Scientist: The target is Regulator of rDNA transcription protein 13, from Saccharomyces cerevisiae. Its site spans strands and loops, mixing hydrophobic side chains with polar and charged ones.

The target sequence is: MKCLYILSGHTDRIYSTIYDHERKRCISASMDTTIRIWDLENIRNNGECSYATNSASPCAKILGAMYTLRGHRALVGLLGLSDKFLVSASVDGSIRCWDANTYFLKHFFDHTQLNTITALHVSDEVLVSGSEGLLNIYDLNSGLLVRSDTLSGADNVWNVSFKDNTLVAAVERDKRNLLEILDFS

The starting nanobody is: QLQLQESGPGLVKPSETLSLTCTVSGGPLPGTITFYGWIRQPPGKGLEWIGHIDDSGSTLYNPSLENRVTISVDTSKNQFSLKLSSVTAADTAVYYCARLELNPELNTLPEYRGQGTLVTVSS

Here is the predicted structure of the unmutated complex.
């Protein structure tokens, strides 16, 4: 096993990463409140390249970030990626939707000013965001809220997945962990 | 199983330091990254995020409060704390402690929140 690249730029702990397989880009979120992107298909698109000098990874190239996405003011807890959109959700209930290719900000959503976003599902059409007691569904092309649902009685929303007008939510209800299936047709 | 309990004085004088402790019982699941945080709700207003600290001691504070706020963790006592200095009546709120467990593989961020404790800033 050989280390090829060291992706530098973050100034604090990195806790979420996505590999964009189609574009061969690495995407990461950090405690420093930034999202950073590195291009692994065309290395010259990144910031300053150098070589590691420590003994742990001799001759590995050090790549600076291609892009740094700013704007979140609280911990970015969740990332989602589709072919069209990169979505980042912060613990303050804010969500930013970025173009997956250019990384320009396309939409800003406020899921709720009250609660941490605990679950996120992103497709080329739809964003589903979940928190304690609230589910929101947004149309990512228009940027409009399409549906809100309280999931009445759910204590927590652990995960969501949406396809073909069917939503599956992993919830905690009355100290039990359940999969709830919702039809939106 | 996992329980969070806020403790500390319910009344603080203006210009003094508000100090709260959260005691956590129960542990995280393997493979998660744990964050500890504080949230408050002033009377008649929405929730306001105060800050978080992770299990390595890295902090992130709300910029509007960052010059007055300190969050710390004592892993030997399963506790974390909030200190908010130079308080005014505007700091009167219900204060909640919280524990977040980021699972990067599942892309989920479960949150566990305490019952909250009212802190009144008054002479």
């Amino acid at each position: 096993m050989k280390c090829l690249y060291i992706l530098s730029g973050h100034t604090d702990r990195i806790y979420s990463t996505i590999y964009d397989h189609e574009r061969k880009r690495c995407i990461s979120a950090s405690m420093d409140t930034t999202i950073r992107i590195w291009d692994l298909e065309n290395i010259r698109n990144n910031g300053e390249c150098s070589y590691a000098t420590n003994s742990a990874s001799p001759c590995a190239k050090i790549l600076g970030a291609m892009y740094t996405l700013r704007g979140h003011r609280a911990l970015v807890g969740l990332l989602g990626l589709s072919d069209k959109f990169l979505v980042s959700a912060s613990v303050d209930g804010s969500i930013r939707c970025w173009d997956a290719n250019t990384y320009f900000l396309k939409h800003f959503f406020d899921h709720t000013q009250l609660n941490t976003i605990t679950a996120l599902h992103v497709s080329d059409e739809v964003l589903v965001s979940g928190s304690e007691g609230l589910l929101n569904i947004y149309d990512l092309n228009s940027g409009l809220l399409v549906r809100s649902d309280t999931l009445s009685g759910a204590d927590n929303v652990w995960n969501v997945s949406f396809k073909d007008n069917t939503l599956v939510a992993a919830v905690e209800r009355d100290k039990r962990n359940l999969l709830e299936i919702l039809d939106f047709s | 199983q996992l329980q969070l309990q806020e403790s500390g004085p319910g009344l603080v004088k203006p210009s003094e330091t508000l100090s709260l402790t959260c005691t956590v019982s129960g542990g995280p699941l393997p493979g998660t990254i744990t964050f500890y945080g504080w949230i408050r709700q002033p009377p008649g207003k929405g929730l306001e995020w105060i800050g978080h600290i992770d299990d390595s001691g890295s902090t992130l504070y709300n910029p509007s409060l960052e010059n007055r706020v300190t969050i710390s963790v004592d892993t030997s006592k399963n506790q974390f704390s909030l200190k908010l200095s130079s308080v005014t009546a505007a700091d009167t709120a219900v204060y909640y402690c919280a524990r977040l467990e980021l699972n990067p593989e599942l892309n989920t961020l479960p949150e566990y929140r305490g019952q909250g404790t009212l802190v009144t800033v008054s002479s």

Colleague: Every structure and outcome here is a prediction, with no measured affinity behind it. Numbering is sequential along each chain, not by an antibody scheme. The binder's CDR1 rests on target Y15, CDR2 meets target R13, M31 and L75, and CDR3 reaches target L79, T116 and W158.

Scientist: What does the first step, P110->R, do?

Colleague: Predicted affinity rises, and this becomes the baseline. Both proline and arginine at this CDR3 position lie against target W158, while binder L100 loses touch with target T116. Arginine may suit the aromatic ring through a cation-pi interaction, or removing proline may relax the loop.

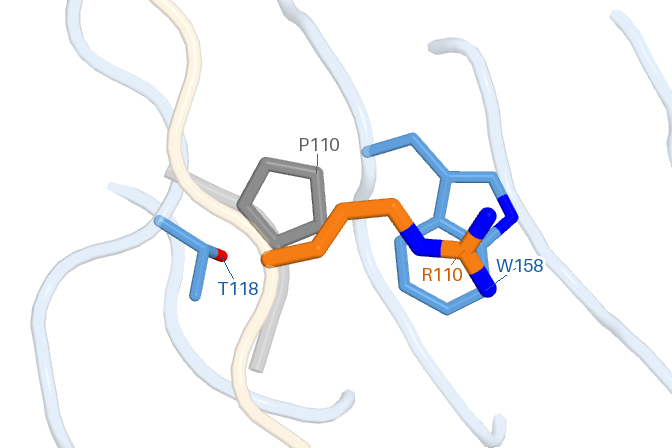
P110->R beside target T118 and W158, with the old side chain gray, the new one orange and target residues blue. These views use one predicted model apiece and draw its polar contacts as dashes; a bond that most other predictions lack is treated as absent in the text.

Scientist: And S56->R + L106->A?

Colleague: Predicted affinity holds level, so the baseline stays. In CDR2, position 56 trades a hydrogen bond to target R13 for a positive charge beside it. In CDR3, L106 has no steady contact, and alanine only grazes target N159. New packing elsewhere may offset any repulsion.

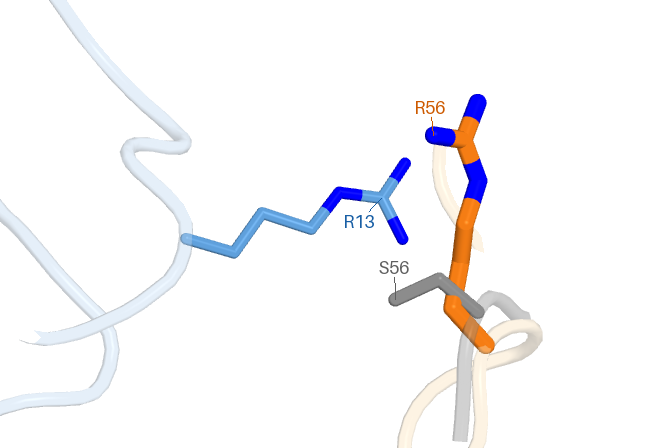
S56->R beside target R13.

Scientist: How about E111->H, in CDR3?

Colleague: Predicted affinity probably falls, and the mutation is dropped. Glutamate hydrogen-bonds to target T116, whereas histidine just leans on it. The backbone hydrogen bond between binder L109 and target T118 also goes, although another forms elsewhere, so the cause is uncertain.

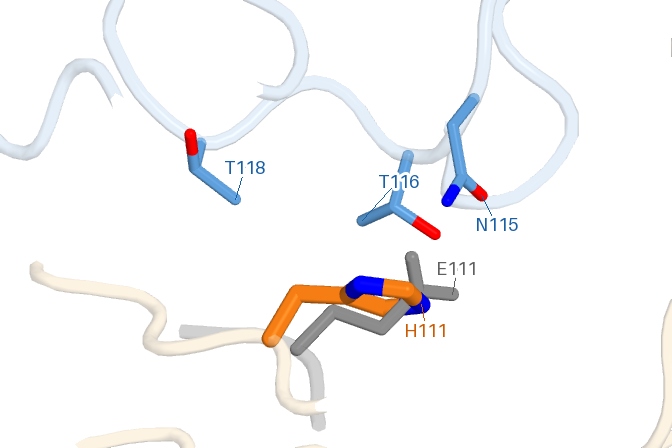
E111->H with target N115, T116 and T118.

Scientist: What comes of D55->E + R110->W?

Colleague: Predicted affinity falls sharply, so neither is kept. In the baseline, CDR2's D55 forms a salt bridge with target R13, and binder R110 lies against target W158. The variant cannot be placed reliably, so contacts cannot explain the loss or assign it to either mutation.

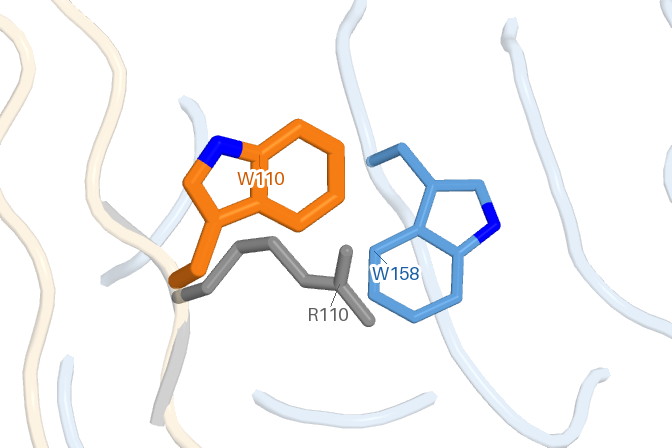
R110->W with target W158.

Scientist: What about P104->A?

Colleague: It leaves predicted affinity about the same, and proline stays. Either residue at this CDR3 position only brushes target Y15, which suggests that the ring contributes little.

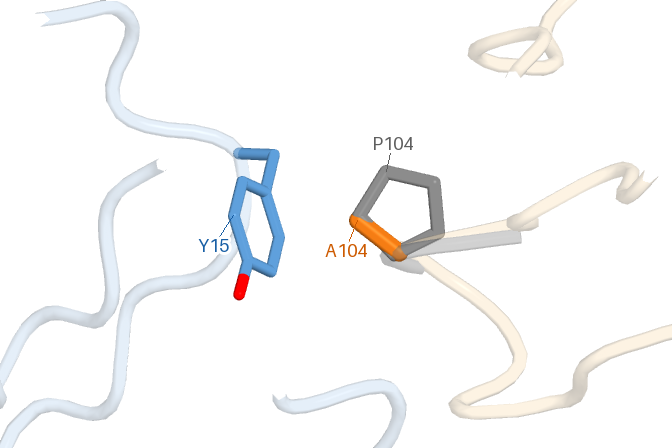
P104->A near target Y15.

Scientist: And S56->E?

Colleague: There is no real change in predicted affinity, and the baseline stands. Glutamate replaces serine's hydrogen bond to target R13 with packing and a salt bridge. Binder D54 and D55 pair with that arginine from the start, so another acid may add little.

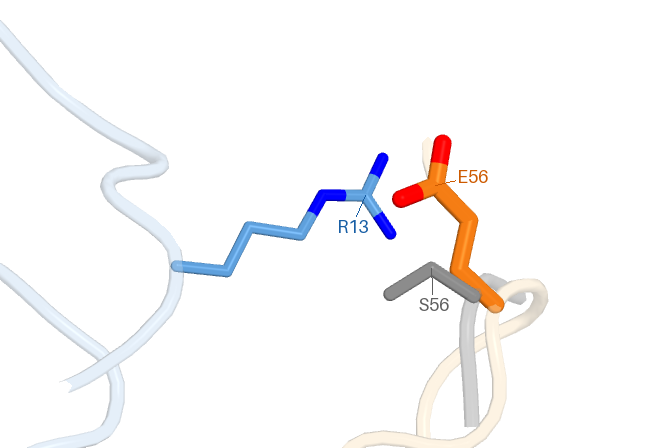
S56->E beside target R13.

Scientist: What happens with S56->R + E111->L?

Colleague: Predicted affinity rises, and both enter the baseline. Binder R56 lies against target R13 despite their like charges. Position 111 gives up its hydrogen bond to target T116 and settles against target E132. Removing a negative charge near that glutamate plausibly helps, though this step alone cannot separate the mutations. Binder H52 also gains packing with target M31 and L75, and a hydrogen bond to the latter's backbone.

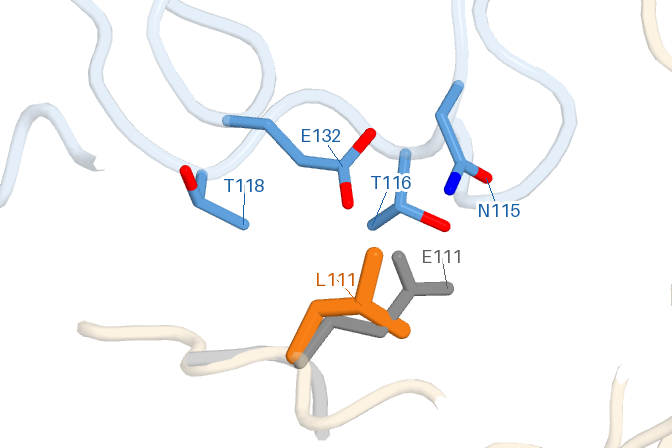
E111->L with target N115, T116, T118 and E132.

Scientist: How does R56->S + L60->N fare?

Colleague: Its predicted affinity falls, so it is set aside. Serine at 56 hardly reaches target R13. In CDR2, L60 covers target T33 and A74, while asparagine shifts to target M31, and binder H52 loses its hydrogen bond. A polar amide may be a poor substitute on this largely nonpolar patch.

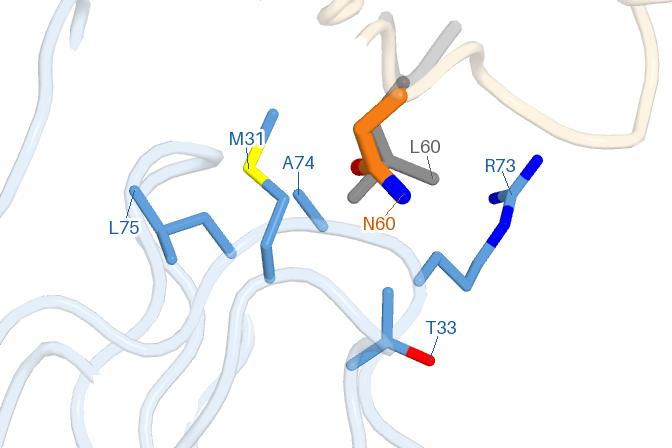
L60->N among target M31, T33, R73, A74 and L75.

Scientist: And R56->L?

Colleague: Predicted affinity is essentially unchanged, and arginine remains. Leucine keeps the packing against target R13 without the like charge. Elsewhere, binder W49 gains hydrogen bonds while binder N107 loses its bond to target L79, so the effects may cancel.

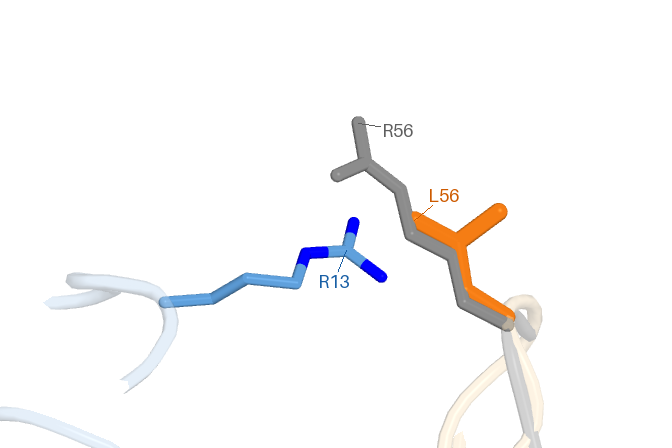
R56->L beside target R13.

Scientist: What does R56->S + L60->I give?

Colleague: A fall in predicted affinity, so the baseline stays. Serine hydrogen-bonds to target R13. Isoleucine touches target M31, T33 and L75 but not A74, and binder H52 loses its hold on target M31 and L75. Isoleucine is as hydrophobic as leucine but branches nearer the backbone, so shape may matter here.

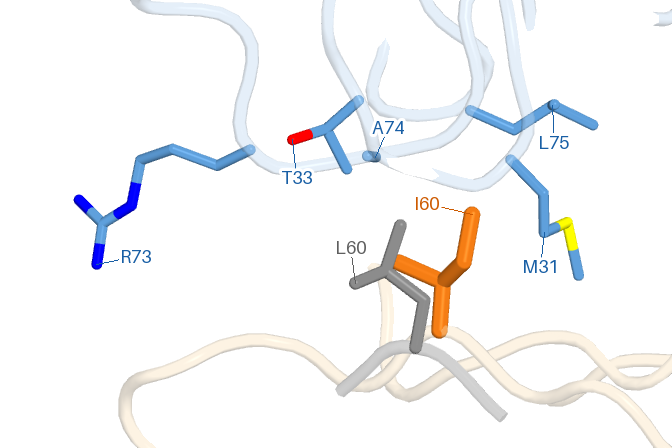
L60->I among target M31, T33, R73, A74 and L75.

Scientist: How about L106->A + L111->H?

Colleague: Predicted affinity falls, and both are discarded. Position 106 has no steady contact either way. Histidine at 111 sits on target T116 instead of E132, and binder H52 again loses its hydrogen bond. Histidine is the likelier cause, given its probable cost earlier, but this step does not isolate it.

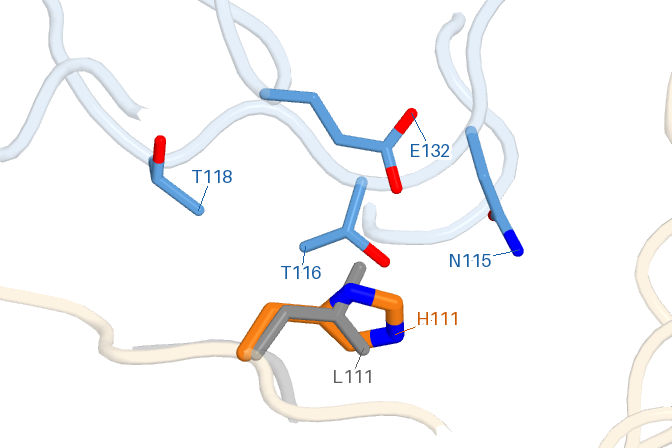
L111->H with target N115, T116, T118 and E132.

Scientist: And N107->F, in CDR3?

Colleague: Predicted affinity falls steeply, so asparagine stays. It hydrogen-bonds to the backbone of target L79, which a phenylalanine side chain cannot do. The ring rests on target S16 instead, and the salt bridge between binder D54 and target R13 disappears. Since R56->L loses the same hydrogen bond at no net cost, the added bulk and wider disturbance probably matter too.

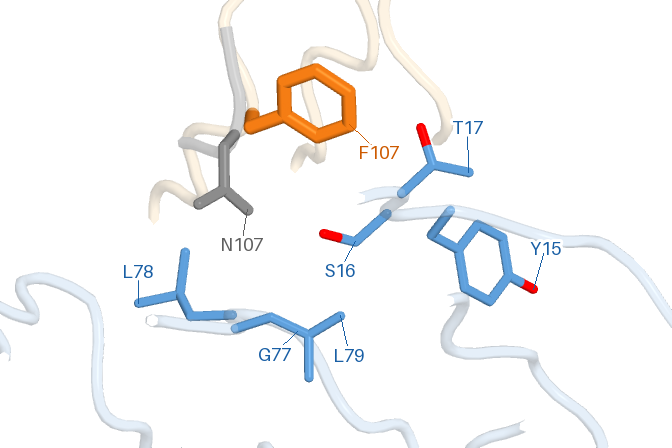
N107->F with target Y15, S16, T17, G77, L78 and L79.

Scientist: What does R56->S do alone?

Colleague: Predicted affinity stays level, and the baseline keeps arginine. Serine restores the hydrogen bond to target R13 in place of arginine's packing. This suggests that E111->L drives the earlier gain, and that the losses with asparagine and isoleucine come from replacing binder L60.

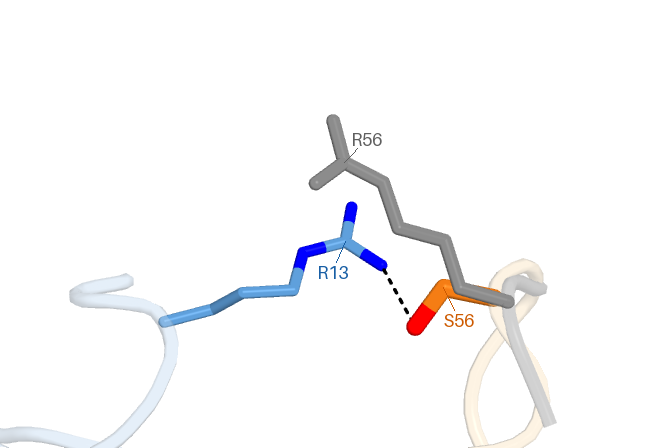
R56->S beside target R13.

Scientist: And T59->A + E101->F?

Colleague: With this pair, predicted affinity rises, and both are carried forward. Position 59 in CDR2 only skims target M31 before and after, and position 101 in CDR3 has no steady contact in either form. Binder H52, L111 and Y112 gain packing with target V91, T116 and W158, respectively. Direct contacts don't explain the gain. The loops may settle differently, and neither mutation can be credited alone.

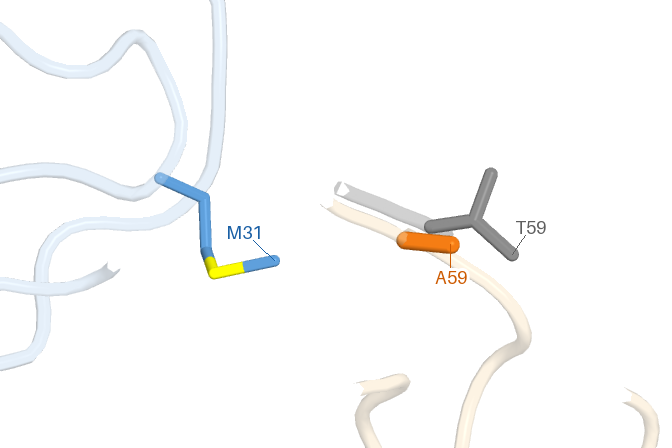
T59->A near target M31.

Scientist: Which design is best overall?

Colleague: The one carrying S56->R + T59->A + E101->F + P110->R + E111->L. Its predicted affinity is far above the starting design's, and its interface is modelled with confidence.

Its sequence is: QLQLQESGPGLVKPSETLSLTCTVSGGPLPGTITFYGWIRQPPGKGLEWIGHIDDRGSALYNPSLENRVTISVDTSKNQFSLKLSSVTAADTAVYYCARLFLNPELNTLRLYRGQGTLVTVSS

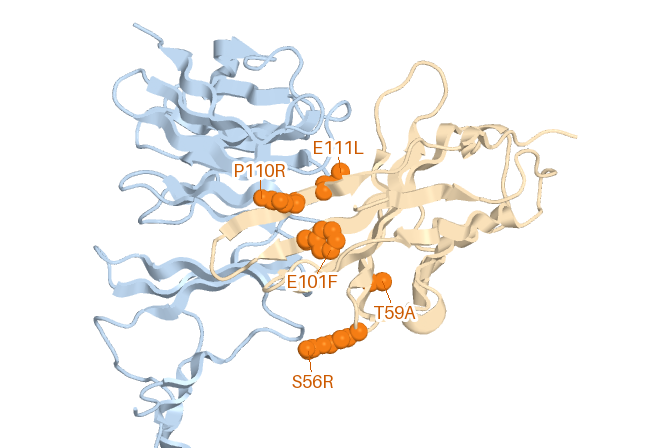
The whole final complex, with the target pale blue, the binder pale orange and side chains that differ from the start as orange spheres.

Scientist: So what does this target want from a binder?

Colleague: The predictions favor hydrophobic cover with a few well-placed polar contacts. Binder I33, F35 and L102 surround target Y15, binder W49 and H52 cover the region around target A74 and L75, and binder L109 meets target L78 and T116. Salt bridges join binder D54 to target R13 and binder R113 to target E132. None of those positions is varied, so their roles rest on modelled contacts alone.

Among the binder positions that are varied, the predictions favor leucine at 60 against target T33 and A74, asparagine at 107 by the backbone of target L79, arginine at 110 on target W158, and leucine at 111 beside target T116 and E132. They also favor alanine at 59 together with phenylalanine at 101. Position 56 tolerates serine, glutamate, arginine or leucine, and 104 tolerates alanine. They argue against a polar or beta-branched replacement at 60, a bulky ring at 107, the pair D55->E + R110->W, and probably histidine at 111.